Engineer: How does a nanobody grip a site where greasy side chains sit among polar ones, and burying a polar group without a partner costs energy? This one spans a helix, a strand and nearby loops of a Macro domain-containing protein from Lachnospiraceae.

Target: MCRPKAFKELFEAYYNSLVILKDNGLHSISFPLISSGIFGGSLADAPGESAKQCKRAYESFTKDYPDYDVNVLLCAFTSREMASAQAQI

Starting nanobody: EVQLVESGGGLVQPGGSLRLSCAASGSVSSIDTMAWYRQAPGKGRELVAGILKDAIQLYADSVKGRFTISRDNAKNTLYLQMNSLRPEDTAVYYCAFFRGLPRTLTRPDYWGQGTLVTVSS

This is the structural model for those sequences.
Amino acid sequence: MCRPKAFKELFEAYYNSLVILKDNGLHSISFPLISSGIFGGSLADAPGESAKQCKRAYESFTKDYPDYDVNVLLCAFTSREMASAQAQI
Amino acid sequence: EVQLVESGGGLVQPGGSLRLSCAASGSVSSIDTMAWYRQAPGKGRELVAGILKDAIQLYADSVKGRFTISRDNAKNTLYLQMNSLRPEDTAVYYCAFFRGLPRTLTRPDYWGQGTLVTVSS
Repeated sequence: MCRPKAFKELFEAYYNSLVILKDNGLHSISFPLISSGIFGGSLADAPGESAKQCKRAYESFTKDYPDYDVNVLLCAFTSREMASAQAQI
Repeated sequence: EVQLVESGGGLVQPGGSLRLSCAASGSVSSIDTMAWYRQAPGKGRELVAGILKDAIQLYADSVKGRFTISRDNAKNTLYLQMNSLRPEDTAVYYCAFFRGLPRTLTRPDYWGQGTLVTVSS
């Protein structure tokens, strides 16, 4: 189920950060998992949606810049957030 | 106007740890970008790590997995936690501040004066 504006904003934040990484000649980036009550009543769903949008941004970036290698790390704040993020990759 | 003051440098043995701080004062917002640069003797300044929107962390390959950049917006302070230090990490470390979110991190709007880190037996 899609919340187009929030997901577009997450996607763009991740994708643009990868472009900034590339434009500065760097290869390693760490994203925080975004955990918020704004995304509904389940903590397991919010980190999973952030991981999903991060995966989509990574896939789009590698399509647009197939020769640029990046190392992406997702950081969770709780064990619940980590489990939700792993379910999405 | 923004002023940056680094601290936390010193002499440490290989394998040791240091934590650098950069206190920022003046017109500072959480949407502004900050970074750490370093300059080894006889070399140019190089970008070590950056933090975007106080959350997204970028790292040079030479420090990946050993250094962690972080920012405390309540204190307007940037940190660099340096673990597993090596002699080649010896350098003056500079805090760098960028208004907003620039596409490139090559021309900071403000620099600190630097703090010396020496890694030697």

Analyst: It has to match both shape and chemistry. All structures and outcomes here are computed, not measured. Numbering is sequential along each chain, with no antibody scheme. Mutations are always in the binder, and each candidate is compared with the parent sequence, the best so far.

Engineer: In CDR2, I56 packs against target S17, I29 and F31. In CDR3, P102 grazes target I20, and R103 grazes target I20, D23 and N24. What's the binding outcome of I56D, P102V and R103H?

Analyst: A large predicted reduction, with no reliable pose. Burying a charge against hydrophobic residues is a plausible cause, though the mutations aren't separated.

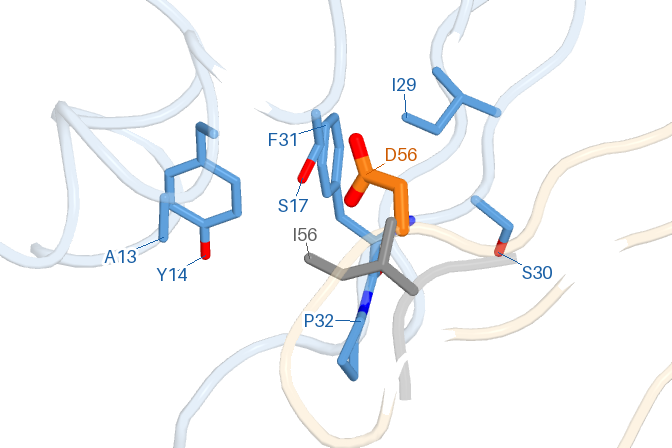
I56D near target S17, I29 and F31, with the old side chain gray, the new one orange and target residues blue. Only one of the repeated predictions is pictured each time, with dashes for its possible hydrogen bonds; a bond that most other predictions lack is treated as absent in the text.

Engineer: CDR2's A55 rests on target P32, and Y59 pairs backbones with target S28. Real talk, are A55Y and Y59V bad news?

Analyst: Yes, predicted binding suffers badly, and the placement is uncertain. Tyrosine may be too bulky at 55.

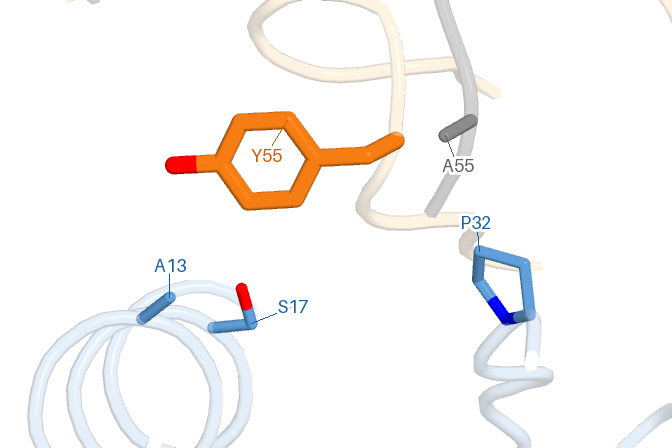
A55Y beside target A13, S17 and P32.

Engineer: Next to I56, Q57 pairs backbones with target S30, while CDR3's T104 brushes target N24. Should I56N, Q57I and T104W go into affinity maturation?

Analyst: No, they seem to undermine predicted binding severely. No dependable complex emerges, but a polar amide at 56 may suit its greasy surroundings poorly.

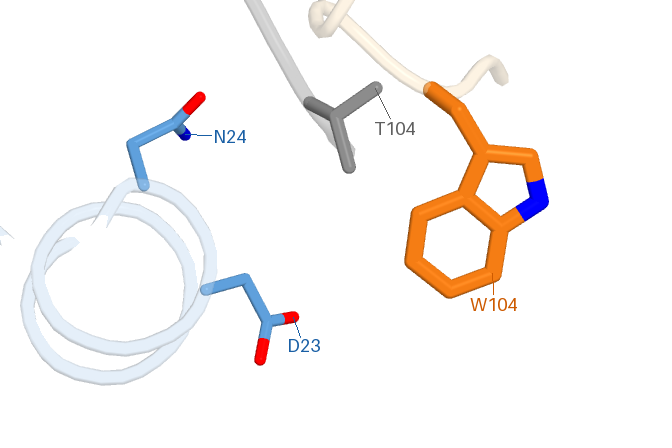
T104W beside target D23 and N24.

Engineer: Y59 bonds to target S28, and CDR3's T106 just reaches target N24. Tell me if Y59D with T106S compromises binding.

Analyst: Yes, predicted binding is compromised. Without a trustworthy pose, contacts can't explain why.

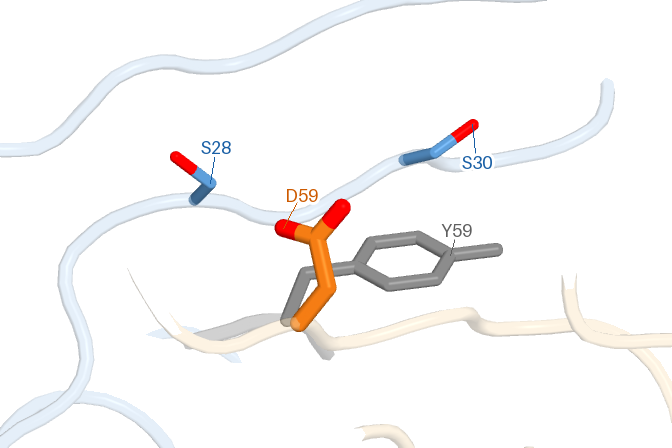
Y59D beside target S28 and S30.

Engineer: CDR2's L52 lies against target I20, and A55 against target P32. What's the outcome of L52Q and A55L?

Analyst: A steep predicted reduction, with no settled pose. Glutamine may spoil a hydrophobic contact, or leucine may crowd the proline.

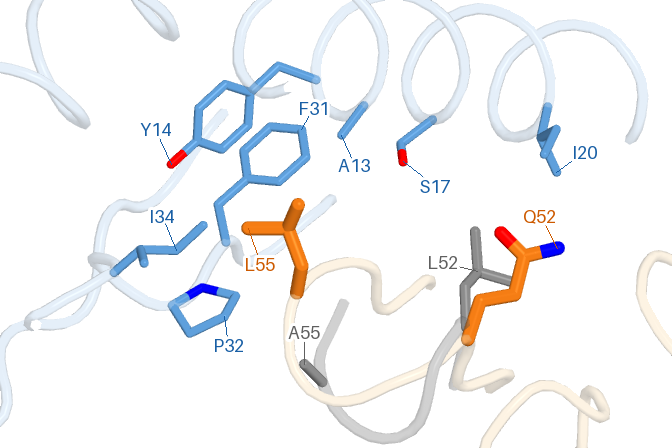
A55L and L52Q near target S17, I20 and P32.

Engineer: CDR2's L58 sits on target L21 and I29, and T106 skims target N24. Are L58W and T106N bad news?

Analyst: Yes, modelled binding suffers greatly. The geometry is unresolved, but tryptophan could overfill the space between helix and strand.

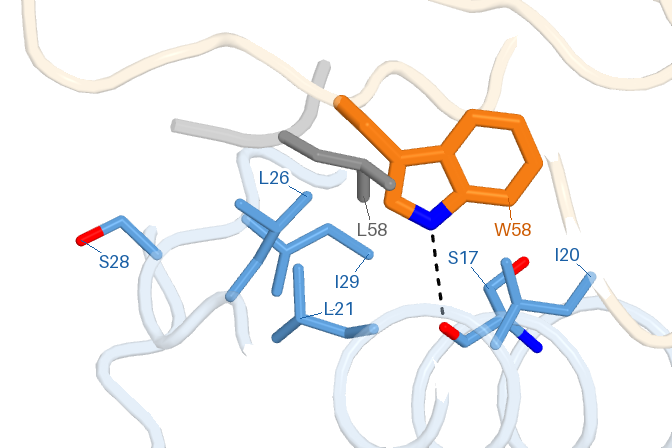
L58W near target I20, L21 and I29.

Engineer: I56 covers target S17, I29 and F31. CDR3's L105 touches target N24 and bonds to it through the backbone. Should I56V and L105F go in?

Analyst: No, this pair seems to undermine predicted binding heavily. Both stay hydrophobic, and with no credible pose I can't assign blame.

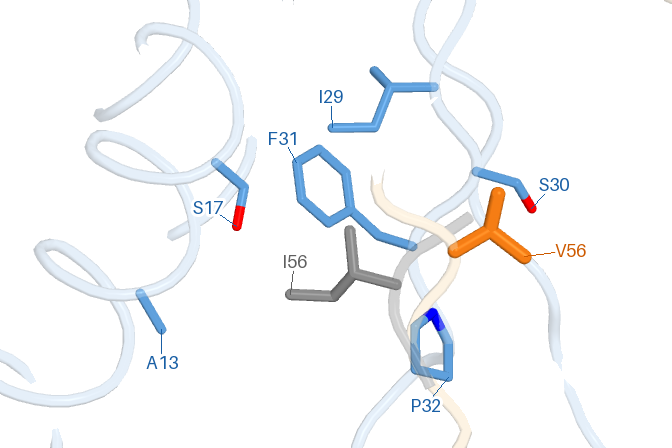
I56V near target S17, I29 and F31.

Engineer: Q57 and Y59 pair with the target strand, and CDR3's L101 meets target I20. Tell me if Q57Y, Y59D and L101I compromise binding.

Analyst: Yes, severely in the prediction, which finds no firm placement. Changing both strand partners may disturb their alignment.

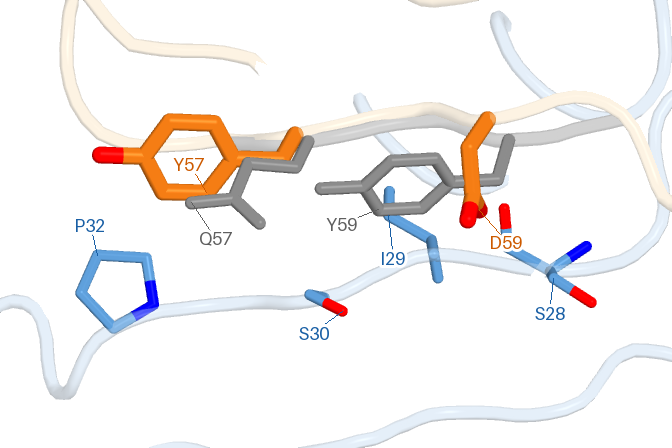
Q57Y and Y59D along target S28, I29 and S30.

Engineer: CDR2's D54 has no steady contact, A55 touches target P32, and L105 holds target N24. What's the outcome of D54Y, A55G and L105M?

Analyst: A predicted improvement, so this becomes the parent sequence. Y54 packs on target A13, I34 and I38, while G55 only skims target S30 and P32. M105 shifts to target I20, which L101 releases. An aromatic ring reaching a hydrophobic patch may explain the gain, perhaps with glycine easing the turn, but neither is isolated.

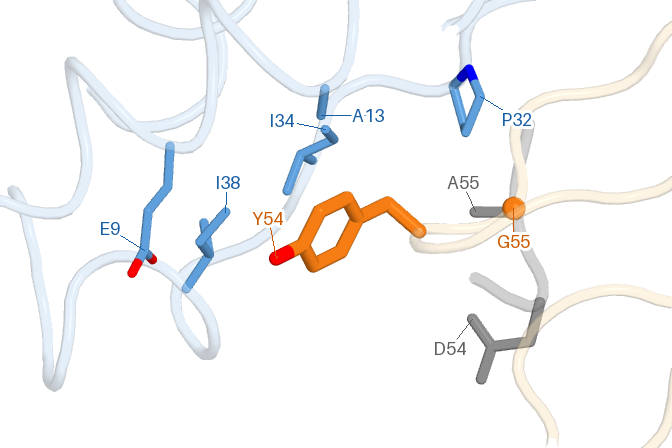
D54Y and A55G near target A13, P32, I34 and I38.

Engineer: L52 now contacts target S17, and T104 has no lasting partner. Are L52I and T104R bad news?

Analyst: No, good news: predicted binding rises, and both carry forward. I52 touches target S17 and I20. R104 packs on target D23 and hydrogen-bonds to its backbone. R103 gains a salt bridge to that aspartate, and the R103 and M105 backbones bond to target N24, although framework L47 loses contact there. CDR3 seems better anchored on the helix's polar end.

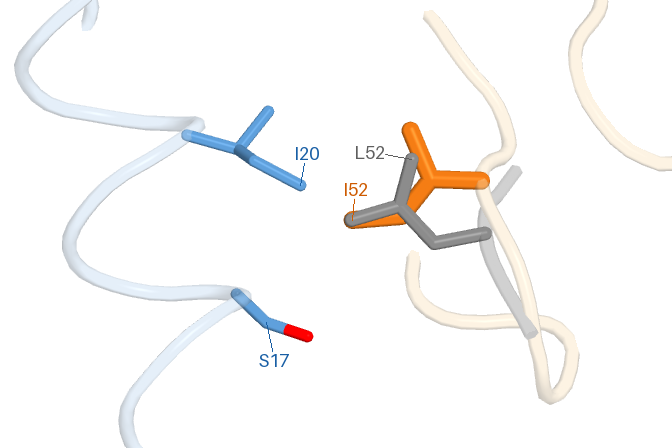
L52I beside target S17 and I20.

Engineer: I52 and I56 flank target S17, and Q57 pairs with target S30. Should I52V, I56L and Q57P go in?

Analyst: No, they seem to undermine predicted binding drastically, leaving no convincing pose. Proline lacks the backbone NH used in strand pairing, making it a suspect.

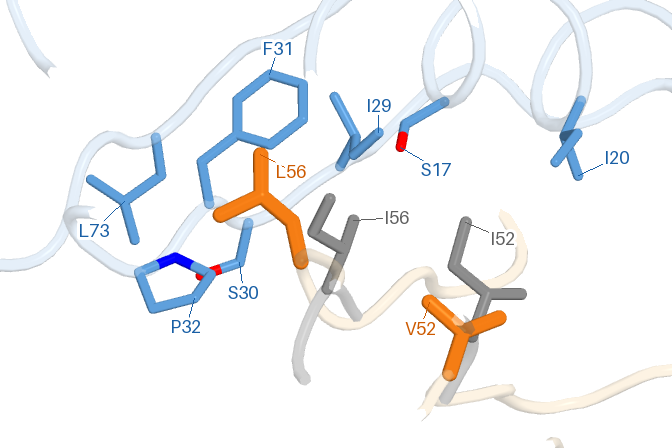
I56L and I52V near target S17, I20, I29 and F31.

Engineer: Q57 bonds to target S30, and R104 to target D23. Tell me if Q57Y with R104L compromises binding.

Analyst: Yes, predicted binding falls sharply. The arrangement is unclear, but leucine's side chain cannot hydrogen-bond as arginine's does.

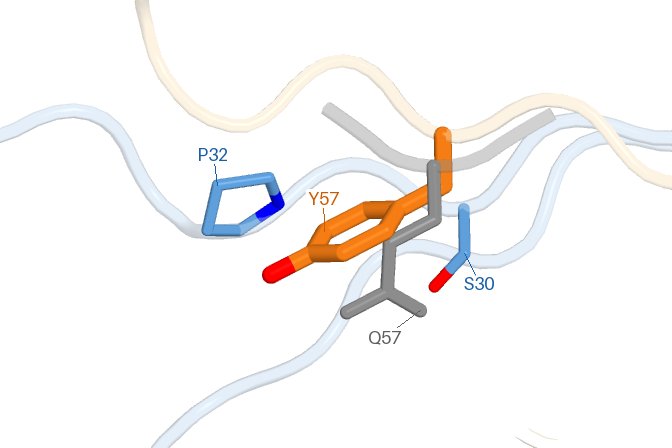
Q57Y beside target S30 and P32.

Engineer: G55 grazes target P32, and L58 packs against target L21 and I29. What's the outcome of G55Y and L58S?

Analyst: A large predicted reduction, without a clear pose. Serine probably leaves hydrophobic surface uncovered, and bulk at 55 is again suspect.

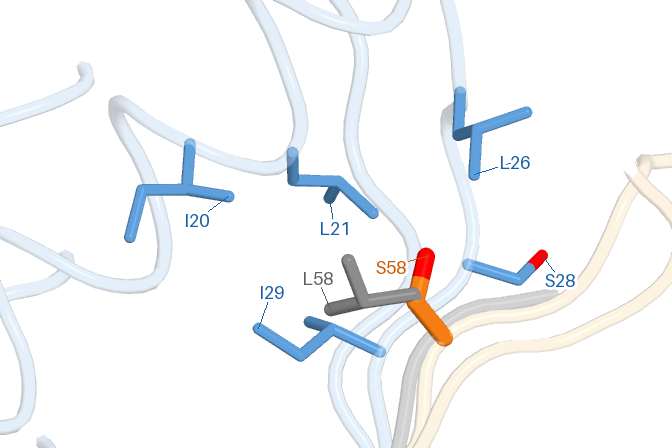
L58S near target L21, L26 and I29.

Engineer: R103 and R104 both engage target D23, and R103 also bonds to target N24. Are R103S and R104T bad news?

Analyst: Yes, predicted binding suffers. S103 merely brushes target I20, and T104 has no stable contact. Short, neutral side chains apparently can't replace the arginines at this acidic spot.

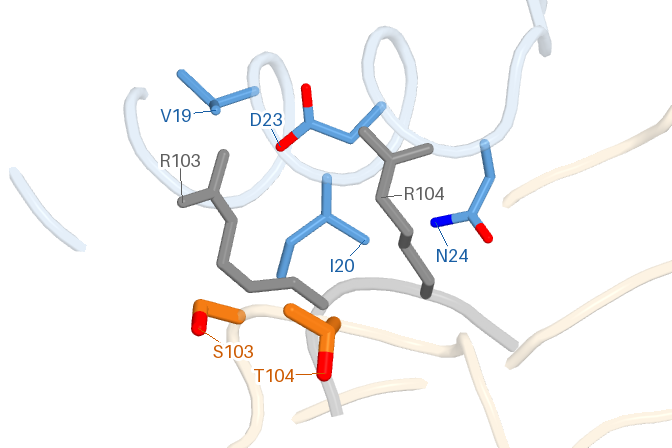
R103S and R104T near target I20, D23 and N24.

Engineer: Y54 covers target A13, I34, I38 and F39, while I56 and Q57 lie along the target strand. Should Y54W, I56Y and Q57S go in?

Analyst: No, they seem to undermine predicted binding badly. No pose is persuasive, and the larger rings may simply not fit.

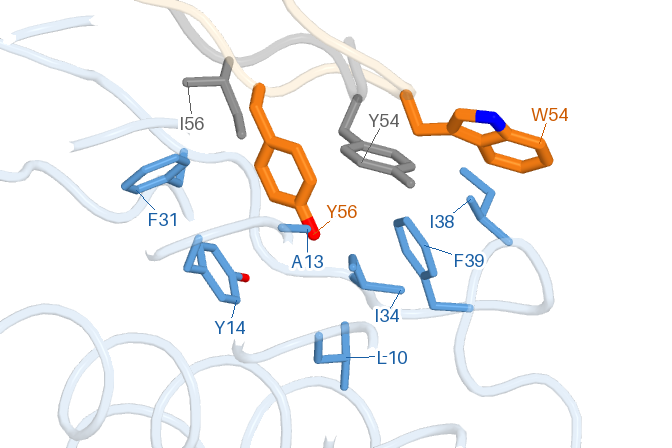
I56Y and Y54W near target A13, F31, I34 and I38.

Engineer: I56 still meets target S17, I29 and F31, and Q57 meets target S30. Tell me if I56R and Q57H compromise binding.

Analyst: Yes, the predicted loss is large and the docking uncertain. Arginine's length and charge probably suit that hydrophobic spot poorly.

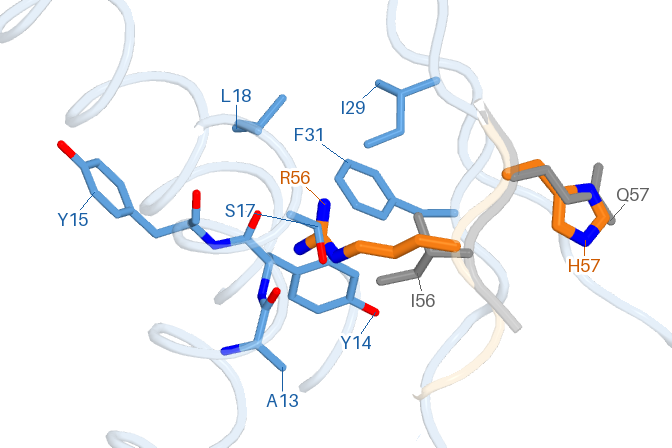
I56R and Q57H near target S17, I29 and F31.

Engineer: Y59 pairs with target S28, and R103 holds target D23 and N24. What's the outcome of Y59D with R103G?

Analyst: A predicted reduction. Both backbone bonds survive, but the salt bridge goes, and L101 replaces I52 against target I20. The lost charge pair may matter, though Y59D could contribute.

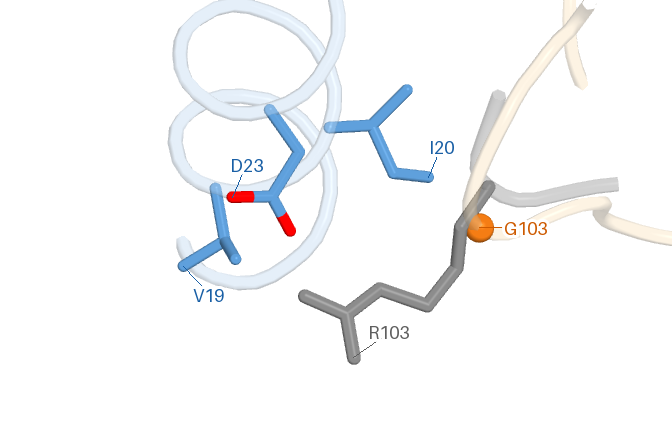
R103G near target V19, I20 and D23.

Engineer: I56 packs on target S17, I29 and F31, while CDR3's R107 has no regular partner. Are I56V and R107N bad news?

Analyst: No, good news: predicted binding rises, giving a new parent sequence. V56 keeps those contacts and adds target P32. N107 makes no steady contact, so any effect it has is probably indirect. I56V fared badly alongside L105F in the starting design, which suggests that context matters.

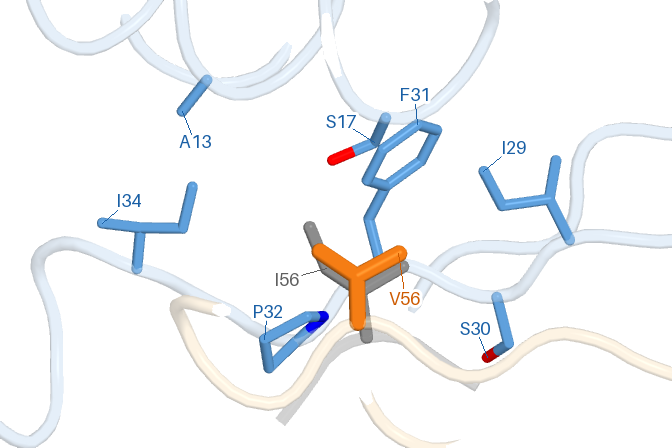
I56V near target S17, I29, F31 and P32.

Engineer: Y54 now rests on target A13, and L58 on target L21 and I29. Should Y54F and L58F go in?

Analyst: No, they seem to undermine predicted binding. F54 adds target I34, I38 and F39, and F58 adds target I20, so the contacts don't explain the loss. More contact need not mean a better fit.

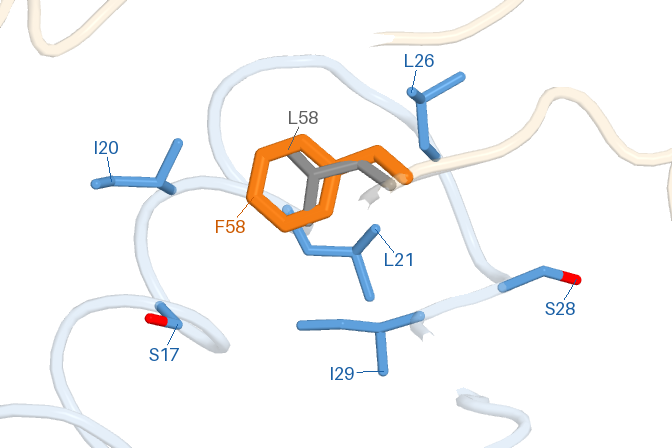
L58F near target I20, L21 and I29.

Engineer: Which design is best overall?

Analyst: The one carrying L52I, D54Y, A55G, I56V, T104R, L105M and R107N. It is predicted to bind far better than the start, with moderate confidence in its interface.

Final nanobody: EVQLVESGGGLVQPGGSLRLSCAASGSVSSIDTMAWYRQAPGKGRELVAGIIKYGVQLYADSVKGRFTISRDNAKNTLYLQMNSLRPEDTAVYYCAFFRGLPRRMTNPDYWGQGTLVTVSS

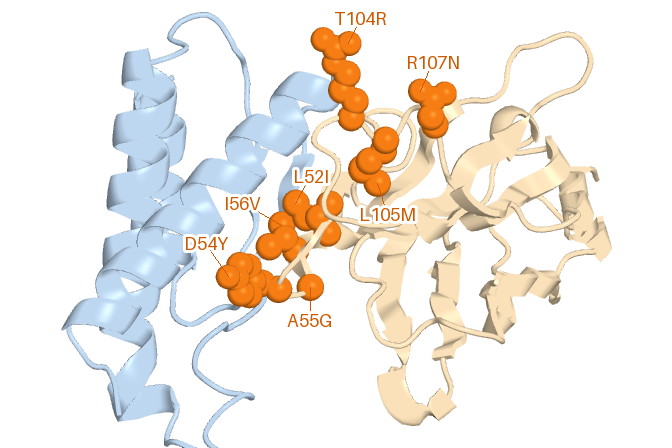
The final complex, with the target pale blue, the binder pale orange and side chains that differ from the start as orange spheres.

Engineer: So what does this target want?

Analyst: The predictions favor a CDR2 that pairs backbones with the target strand, Q57 with target S30 and Y59 with target S28. Around it they favor moderate-sized aliphatic side chains: I52 on target S17 and I20, V56 on target I29 and F31, and L58 on target L21 and I29. Tyrosine suits 54, by target A13, with a tiny residue at 55. Framework L47, D61 and K64 add contacts with target L26, H27 and S28 respectively.

In CDR3 they favor arginines at 103 and 104 against target D23, with the backbones of 103 and 105 bonding to target N24. They disfavor polar, charged or aromatic residues at 56, bulk at 55, rings or serine at 58, proline in the paired strand, and removing those arginines. Every candidate combines mutations, so each single-position preference remains an inference.